Substitutions in a nanobody against an acidic site on a DUF4327 protein

A surface crowded with carboxylates is awkward to bind, because acidic side chains are well hydrated and costly to bury without a partner. That was the problem posed by this site on a DUF4327 family protein from Oscillatoriales, where glutamates and aspartates lay among a few hydrophobic residues.

Target sequence: MTQQVIHPMVKMQRQVRSLVESNLIKPSDSLWKIALLYGDEWPHWKKELLEFGFTTQDPISDLLAVEAWEEE

Starting nanobody (VHH): QVQLVESGGGLVQAGGSLRLSCGASGTGYNVNPNGWYRQASGKQRELVASISRKGRKAYADSVKGRFTISRDNAKNTVYLQMNSLKPEDTAVYYCKANDTNYDDALHYWGQGTQVTVSS

Predicted starting complex, target first:
Amino acid sequence: MTQQVIHPMVKMQRQVRSLVESNLIKPSDSLWKIALLYGDEWPHWKKELLEFGFTTQDPISDLLAVEAWEEE
Amino acid sequence: QVQLVESGGGLVQAGGSLRLSCGASGTGYNVNPNGWYRQASGKQRELVASISRKGRKAYADSVKGRFTISRDNAKNTVYLQMNSLKPEDTAVYYCKANDTNYDDALHYWGQGTQVTVSS
């Protein structure tokens, strides 16, 4: 069994996907909506999104569409 | 006004390759091209790949393993190498950039370049 290495953005995706599956947010919602879920941690997660080229006006579906995250 | 200029699209047979390029024109060094999206006829625009200024990359499931995003920071240009093309990849491909000013909530789209993959 391969041990999974969890990229920080995969962790965010999982948290956000769980909220979508629970109907608390929609894939069409703006990424801004997840700021309310992170409170004091939002500045960190906003920075991570921006580093990968997402803006807070982008839909949540763009974040959830990512299958591979690569560091360089 | 900033303009993003895409190039490299065209008609190609399935299994073939294309390389797309996107650069910012004008005097706006604040503009950071950082991603590719595509829109097939009758469908919503969808993420293909994104890349940060430091080379961190994200890929959509549908293109993982076949497409590679890259950038040349000296030219402020992003590229999309598309290999093993399929008819399902037929779409208009759009470059996206964000504004690197103090508030990074803004983004810009290019005019689009058509990619057509024949079976």

Every structure and binding outcome described here was computed, and none was measured. Each variant was made from the template, meaning the best design up to that point. Numbering runs sequentially along each chain and follows no antibody scheme. Target residues are always labelled as such, and all others belong to the nanobody.

1. V31S in CDR1 was combined with H107A in CDR3. V31 had no stable contact, while H107 hydrogen-bonded to target T55 and D58 and rested against target Q57. Predicted binding was improved, and both substitutions were kept. S31 stayed free, A107 only grazed target T55, and K96 gained a hydrogen bond to the backbone of target G53. Y37 lost its contact with target D62, and S52 its hydrogen bond to target E51. Removing the histidine may have let K96 settle better.

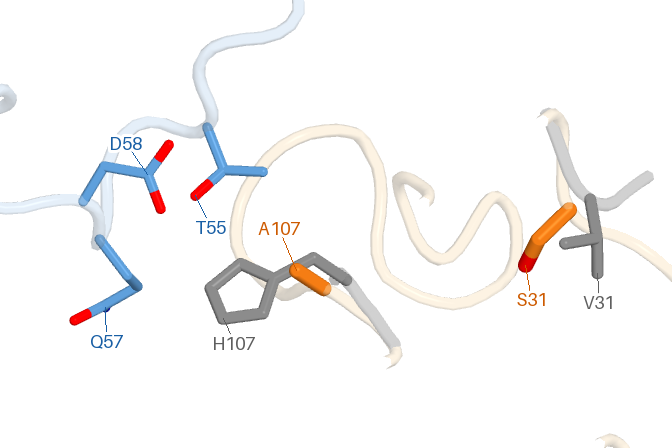
H107A and V31S with target T55, Q57 and D58, showing old side chains in gray, new ones in orange and target residues in blue. Here and below, any dashes link polar atoms that lie close in one sampled model; the text counts only contacts that most of the models share.

2. K96G and D104E both altered CDR3. K96 had a salt bridge to target D58 besides its bond to target G53, and D104 lay against target L50. Computed binding went down sharply, so the template stayed. The nanobody could not be placed reliably on the target. Losing the lysine's charge pair was a plausible cause, though D104E could have contributed.

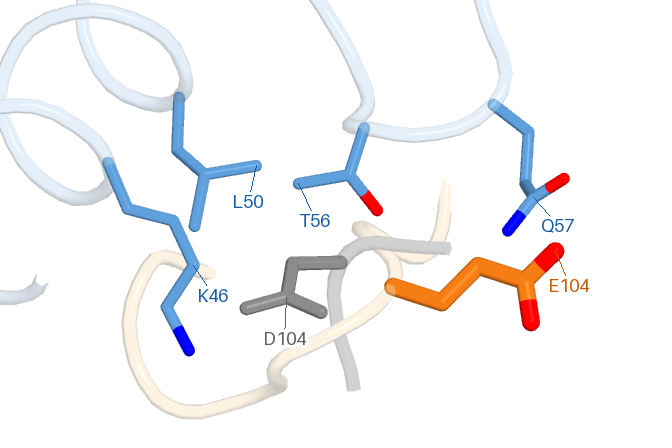
D104E with target K46, L50, T56 and Q57.

3. K96N came with A105G. K96 held target D58 and G53, and A105 shared a backbone hydrogen bond with target Q57. The result was a large predicted loss, and neither was kept. Again no dependable binding geometry emerged. Asparagine is polar but short and neutral, so both K96 variants were consistent with a need for lysine's reach and charge, although neither isolated it.

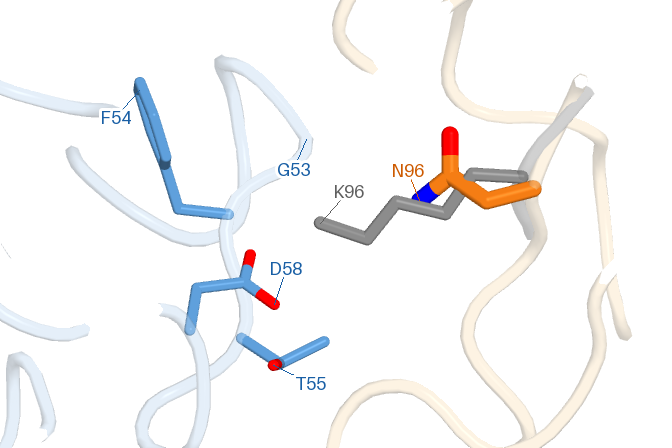
K96N, laid onto the template's pose, with target G53, F54, T55 and D58.

4. S52E and R56L changed CDR2. S52 sat against target E51, while R56 formed salt bridges with target E48 and E71 and leaned on target F52. The pair was computed to be strongly unfavorable and was dropped. The model gave no trustworthy complex. Removing a positive charge and adding a negative one beside several glutamates probably turned attraction into repulsion.

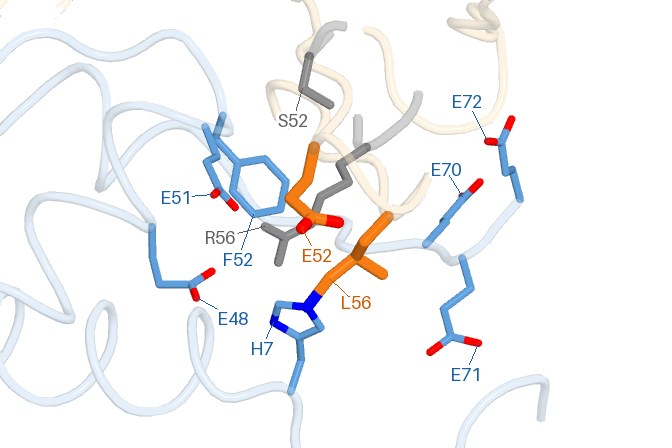
R56L and S52E with target E48, E51, F52 and E71.

5. K54S in CDR2 was paired with N98T in CDR3. K54 only brushed target E51 and E72, and N98 contacted target T55. This variant outperformed the template in silico and replaced it. S54 remained as peripheral as the lysine, T98 and A105 now rested on target L50, and N34 lost its packing with target G53. Threonine's methyl group may have suited the leucine, but the credit could not be divided.

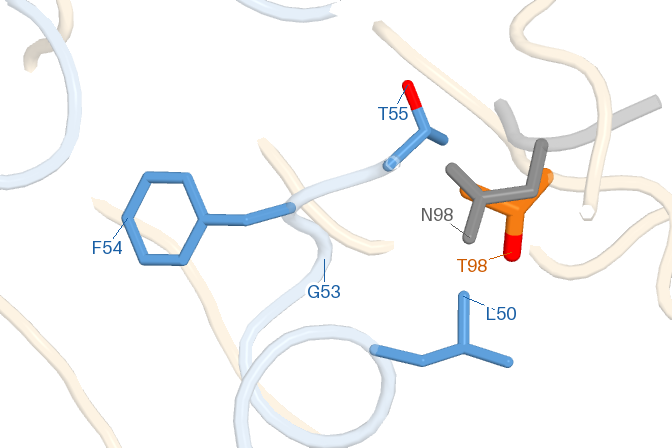
N98T with target L50, G53, F54 and T55.

6. N34Q and S52Y enlarged residues that lightly touched target G53 and E51, respectively. Predicted binding was greatly reduced, and the template was retained. No reliable pose was available to inspect. A tyrosine may have been hard to accommodate where serine had fitted, though the longer glutamine was also a suspect.

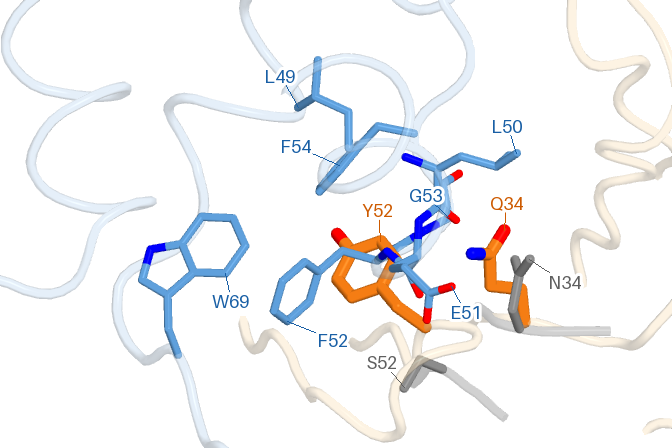
S52Y and N34Q, laid onto the template's pose, with target E51, F52, G53 and their neighbors.

7. I51Y, S54H, K57F and Y59W filled CDR2 with rings. I51 grazed target E51, and S54 grazed target E51 and E72. The backbone of K57 paired with target E70 and that of Y59 with target E67 and A68, while Y59 also lay against target A68 and E70. The variant underperformed by a wide margin in silico and was discarded. Those backbone bonds survived, but W59 lacked the tyrosine's packing, Y51 had no lasting contact and H54 only skimmed target E72. F57 lay on target E70 and E72, and S52, G55 and R56 gained contacts. Trading a lysine for a nonpolar ring among glutamates may have outweighed these additions.

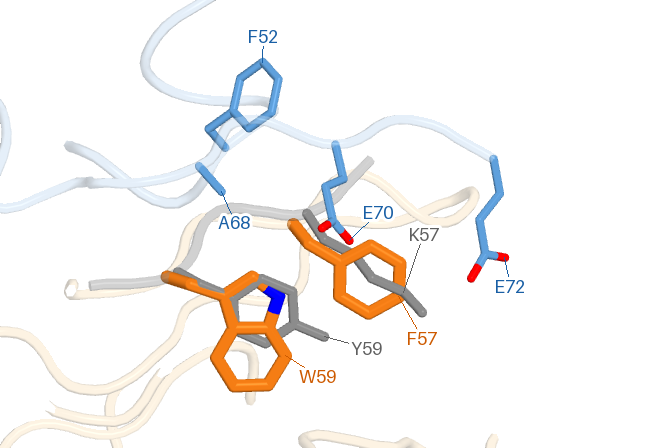
Y59W and K57F with target F52, A68, E70 and E72.

8. I51Y was next combined with D104P. I51 had marginal contact with target E51, and in this template D104 formed a salt bridge with target K46. Computed binding fell steeply, and both were left behind. Y51 again made no stable contact, and P104 only brushed target W32, T56 and Q57. D103 took up a bridge to target K46, so charge loss alone seemed an incomplete explanation. Proline may have constrained the loop, or tyrosine may have disturbed a position that usually faces the nanobody core.

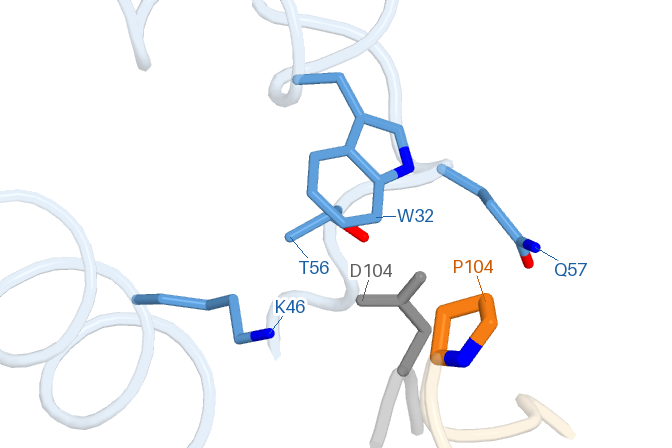
D104P with target W32, K46, T56 and Q57.

9. G28I and P33A in CDR1 came with A105G and L106I in CDR3. G28 and P33 had no persistent contacts, A105 rested on target L50, and L106 grazed target T55. The set produced a predicted gain and became the template. The new residues touched the target lightly at most, with A33 skimming target L50 to G53. Elsewhere, hydrogen bonds formed to the target backbone, from D61 to target A65, T98 to target G53 and D104 to target T56. Altered loop flexibility perhaps allowed a closer fit.

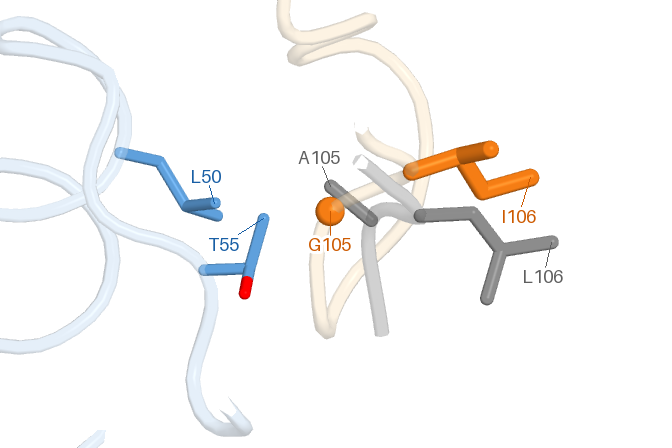
A105G and L106I with target L50 and T55.

10. G55I and K57V put branched side chains into CDR2. G55 had no steady partner, and K57 paired with the backbone of target E70. The combination was computed to be highly unfavorable and was not kept. V57 preserved the backbone bond and I55 added contact with target E72, so the contacts did not explain the result. The turn may have needed glycine, or the acidic surroundings may have favored lysine.

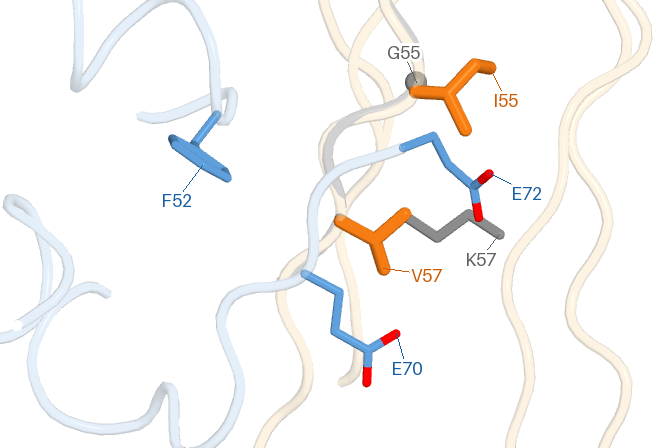
K57V and G55I with target F52, E70 and E72.

11. A33P and T98N restored two starting residues. A33 had skimmed target L50 to G53, and T98 both touched and hydrogen-bonded to target G53. Predicted binding was reduced, so A33 and T98 stayed. P33 made no stable contact, and N98 still touched target G53 but bonded instead to the backbone of target L50 and F54. D61 lost its bond to target A65, suggesting a shift in how the nanobody sat.

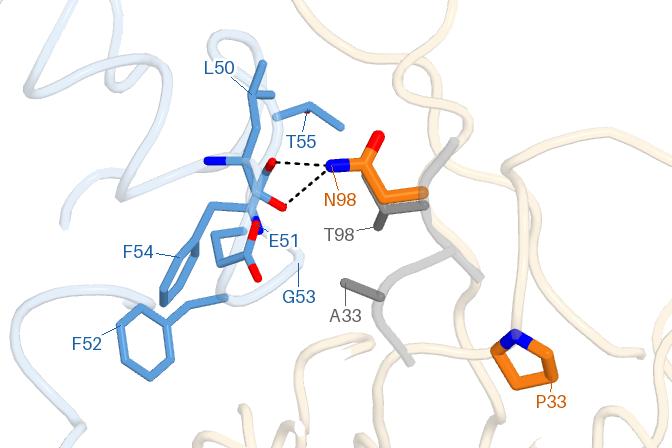
T98N and A33P with the target stretch from L50 to T55.

12. N32Y and N34M replaced two CDR1 asparagines, neither in steady contact with the target. Computed binding went up, and both were carried forward. The new side chains made no steady contact either, although Y59 gained packing against target A68. The contacts explained little, and any benefit was probably indirect, through the nanobody's own conformation.

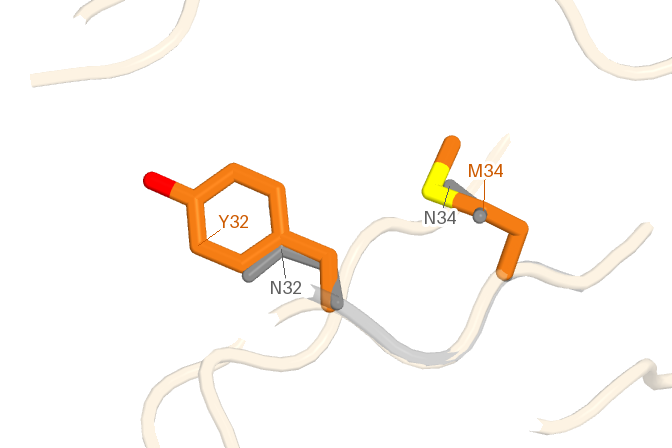
N32Y and N34M, with no target residue near enough to be drawn.

13. R56H and Y59H introduced two histidines. R56 bridged target E48 and E71 and lay against target F52 and E71, while Y59 had its backbone pairing and its packing with target A68 and E70. The variant underperformed the template in silico and was set aside. H56 touched target F52, E71 and E72 without salt bridges, H59 kept only the backbone bonds, and K57 gained contact with target E70. Histidine, shorter and mostly neutral, was probably a poor stand-in for arginine.

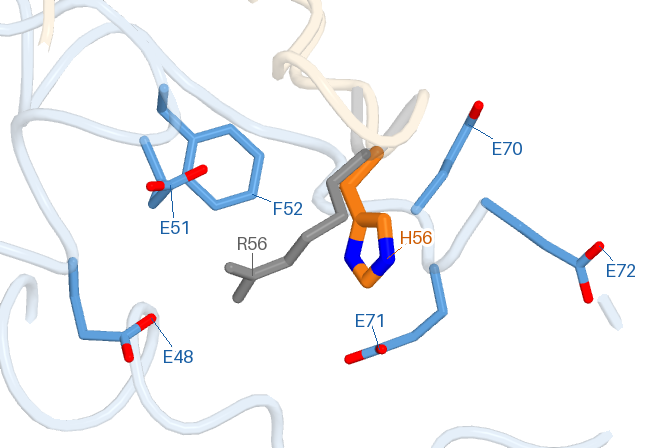
R56H with target E48, F52, E71 and E72.

14. S52Y, R56H, Y59L and D104G were made together. S52 touched target E51, R56 and Y59 had the contacts just described, and D104 bridged target K46 while bonding to and resting on target T56. A large predicted loss followed, leaving the template in place. Y52 contacted target E51 and F52, H56 retained only target E71, and L59 lost the backbone pairing. G104 still bonded to target T56 but could not form a salt bridge. L47 also lost its packing with target F54, and R53 its bridge to target E51. The cost was likely spread across the interface.

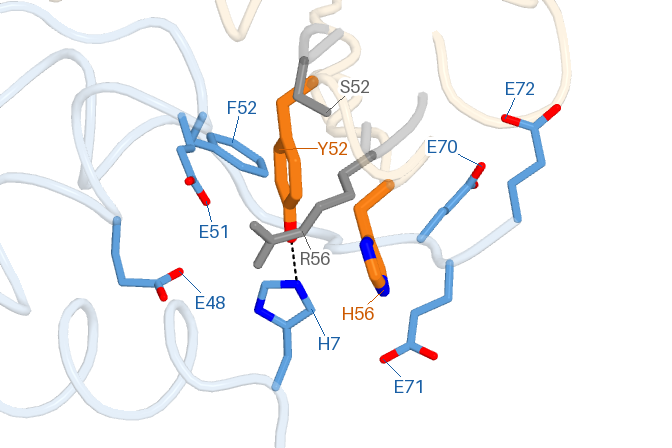
R56H and S52Y with target E48, E51, F52 and E71.

15. R56Y and Y59R swapped the arginine that bridged target E48 and E71 with the tyrosine that lay on target A68 and E70. Predicted binding was much reduced, and the swap was rejected. Y56 touched target F52 and E71 without the charge pairs. R59 kept the backbone bonds and bridged target E67 and E70, but both it and K64 lost packing with target A68. The location of the positive charge apparently mattered, since the net charge was the same.

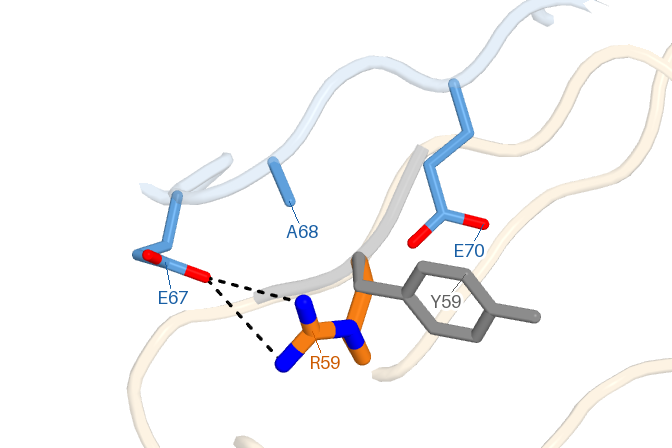
Y59R with target E67, A68 and E70.

16. R53S and S54K moved a positive charge one position along CDR2. R53 had a salt bridge with target E51, and S54 a hydrogen bond with target E72. Predicted binding was essentially unchanged, and the template stood. S53 had no stable contact, and K54 only grazed target E51 and E72. The lost interactions may have been worth little, or the lysine may have compensated at longer range.

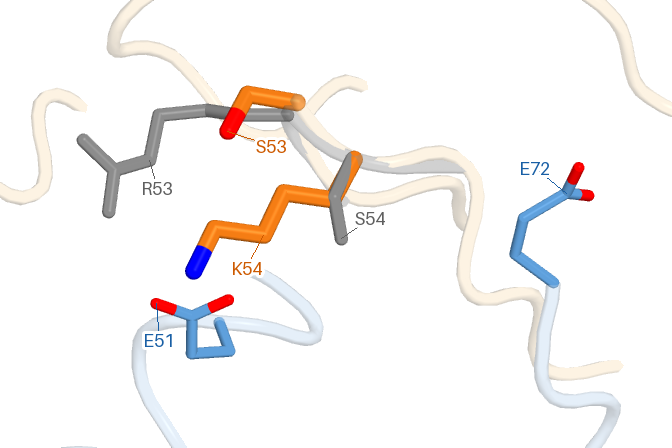
S54K and R53S with target E51 and E72.

The best design overall was variant 12, which far outperformed the starting nanobody in silico and had a confidently predicted interface. It carried G28I, V31S, N32Y, P33A, N34M, K54S, N98T, A105G, L106I and H107A.

Final sequence: QVQLVESGGGLVQAGGSLRLSCGASGTIYNSYAMGWYRQASGKQRELVASISRSGRKAYADSVKGRFTISRDNAKNTVYLQMNSLKPEDTAVYYCKATDTNYDDGIAYWGQGTQVTVSS

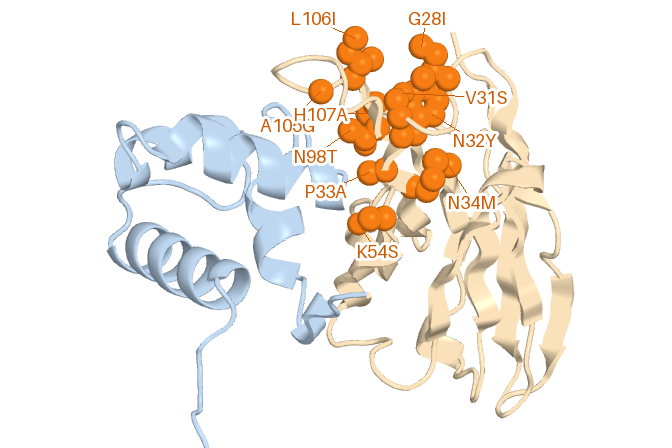
The final complex, with the target in pale blue, the nanobody in pale orange and side chains that differ from the start as orange spheres.

The predictions favored a binder with charges in specific places: R56 between target E48 and E71, K96 beside target D58, and acidic D104, joined by D103, at target K46. They also favored backbone pairing of K57 and Y59 with the target strand from E67 to E70, with tyrosine adding packing at position 59. L47 and A58 covered target F52, F54, V66 and W69, and T98 met the backbone of target G53.

Predicted gains came mostly around these anchors, in sets that included smaller residues at positions 33, 105 and 107. The predictions disfavored variants that neutralized positions 56, 96 or 104, replaced Y59, put an acid or a ring at position 52, or added hydrophobic bulk at positions 51, 55 and 57. Because every variant combined substitutions, each of these single-position preferences remains an inference.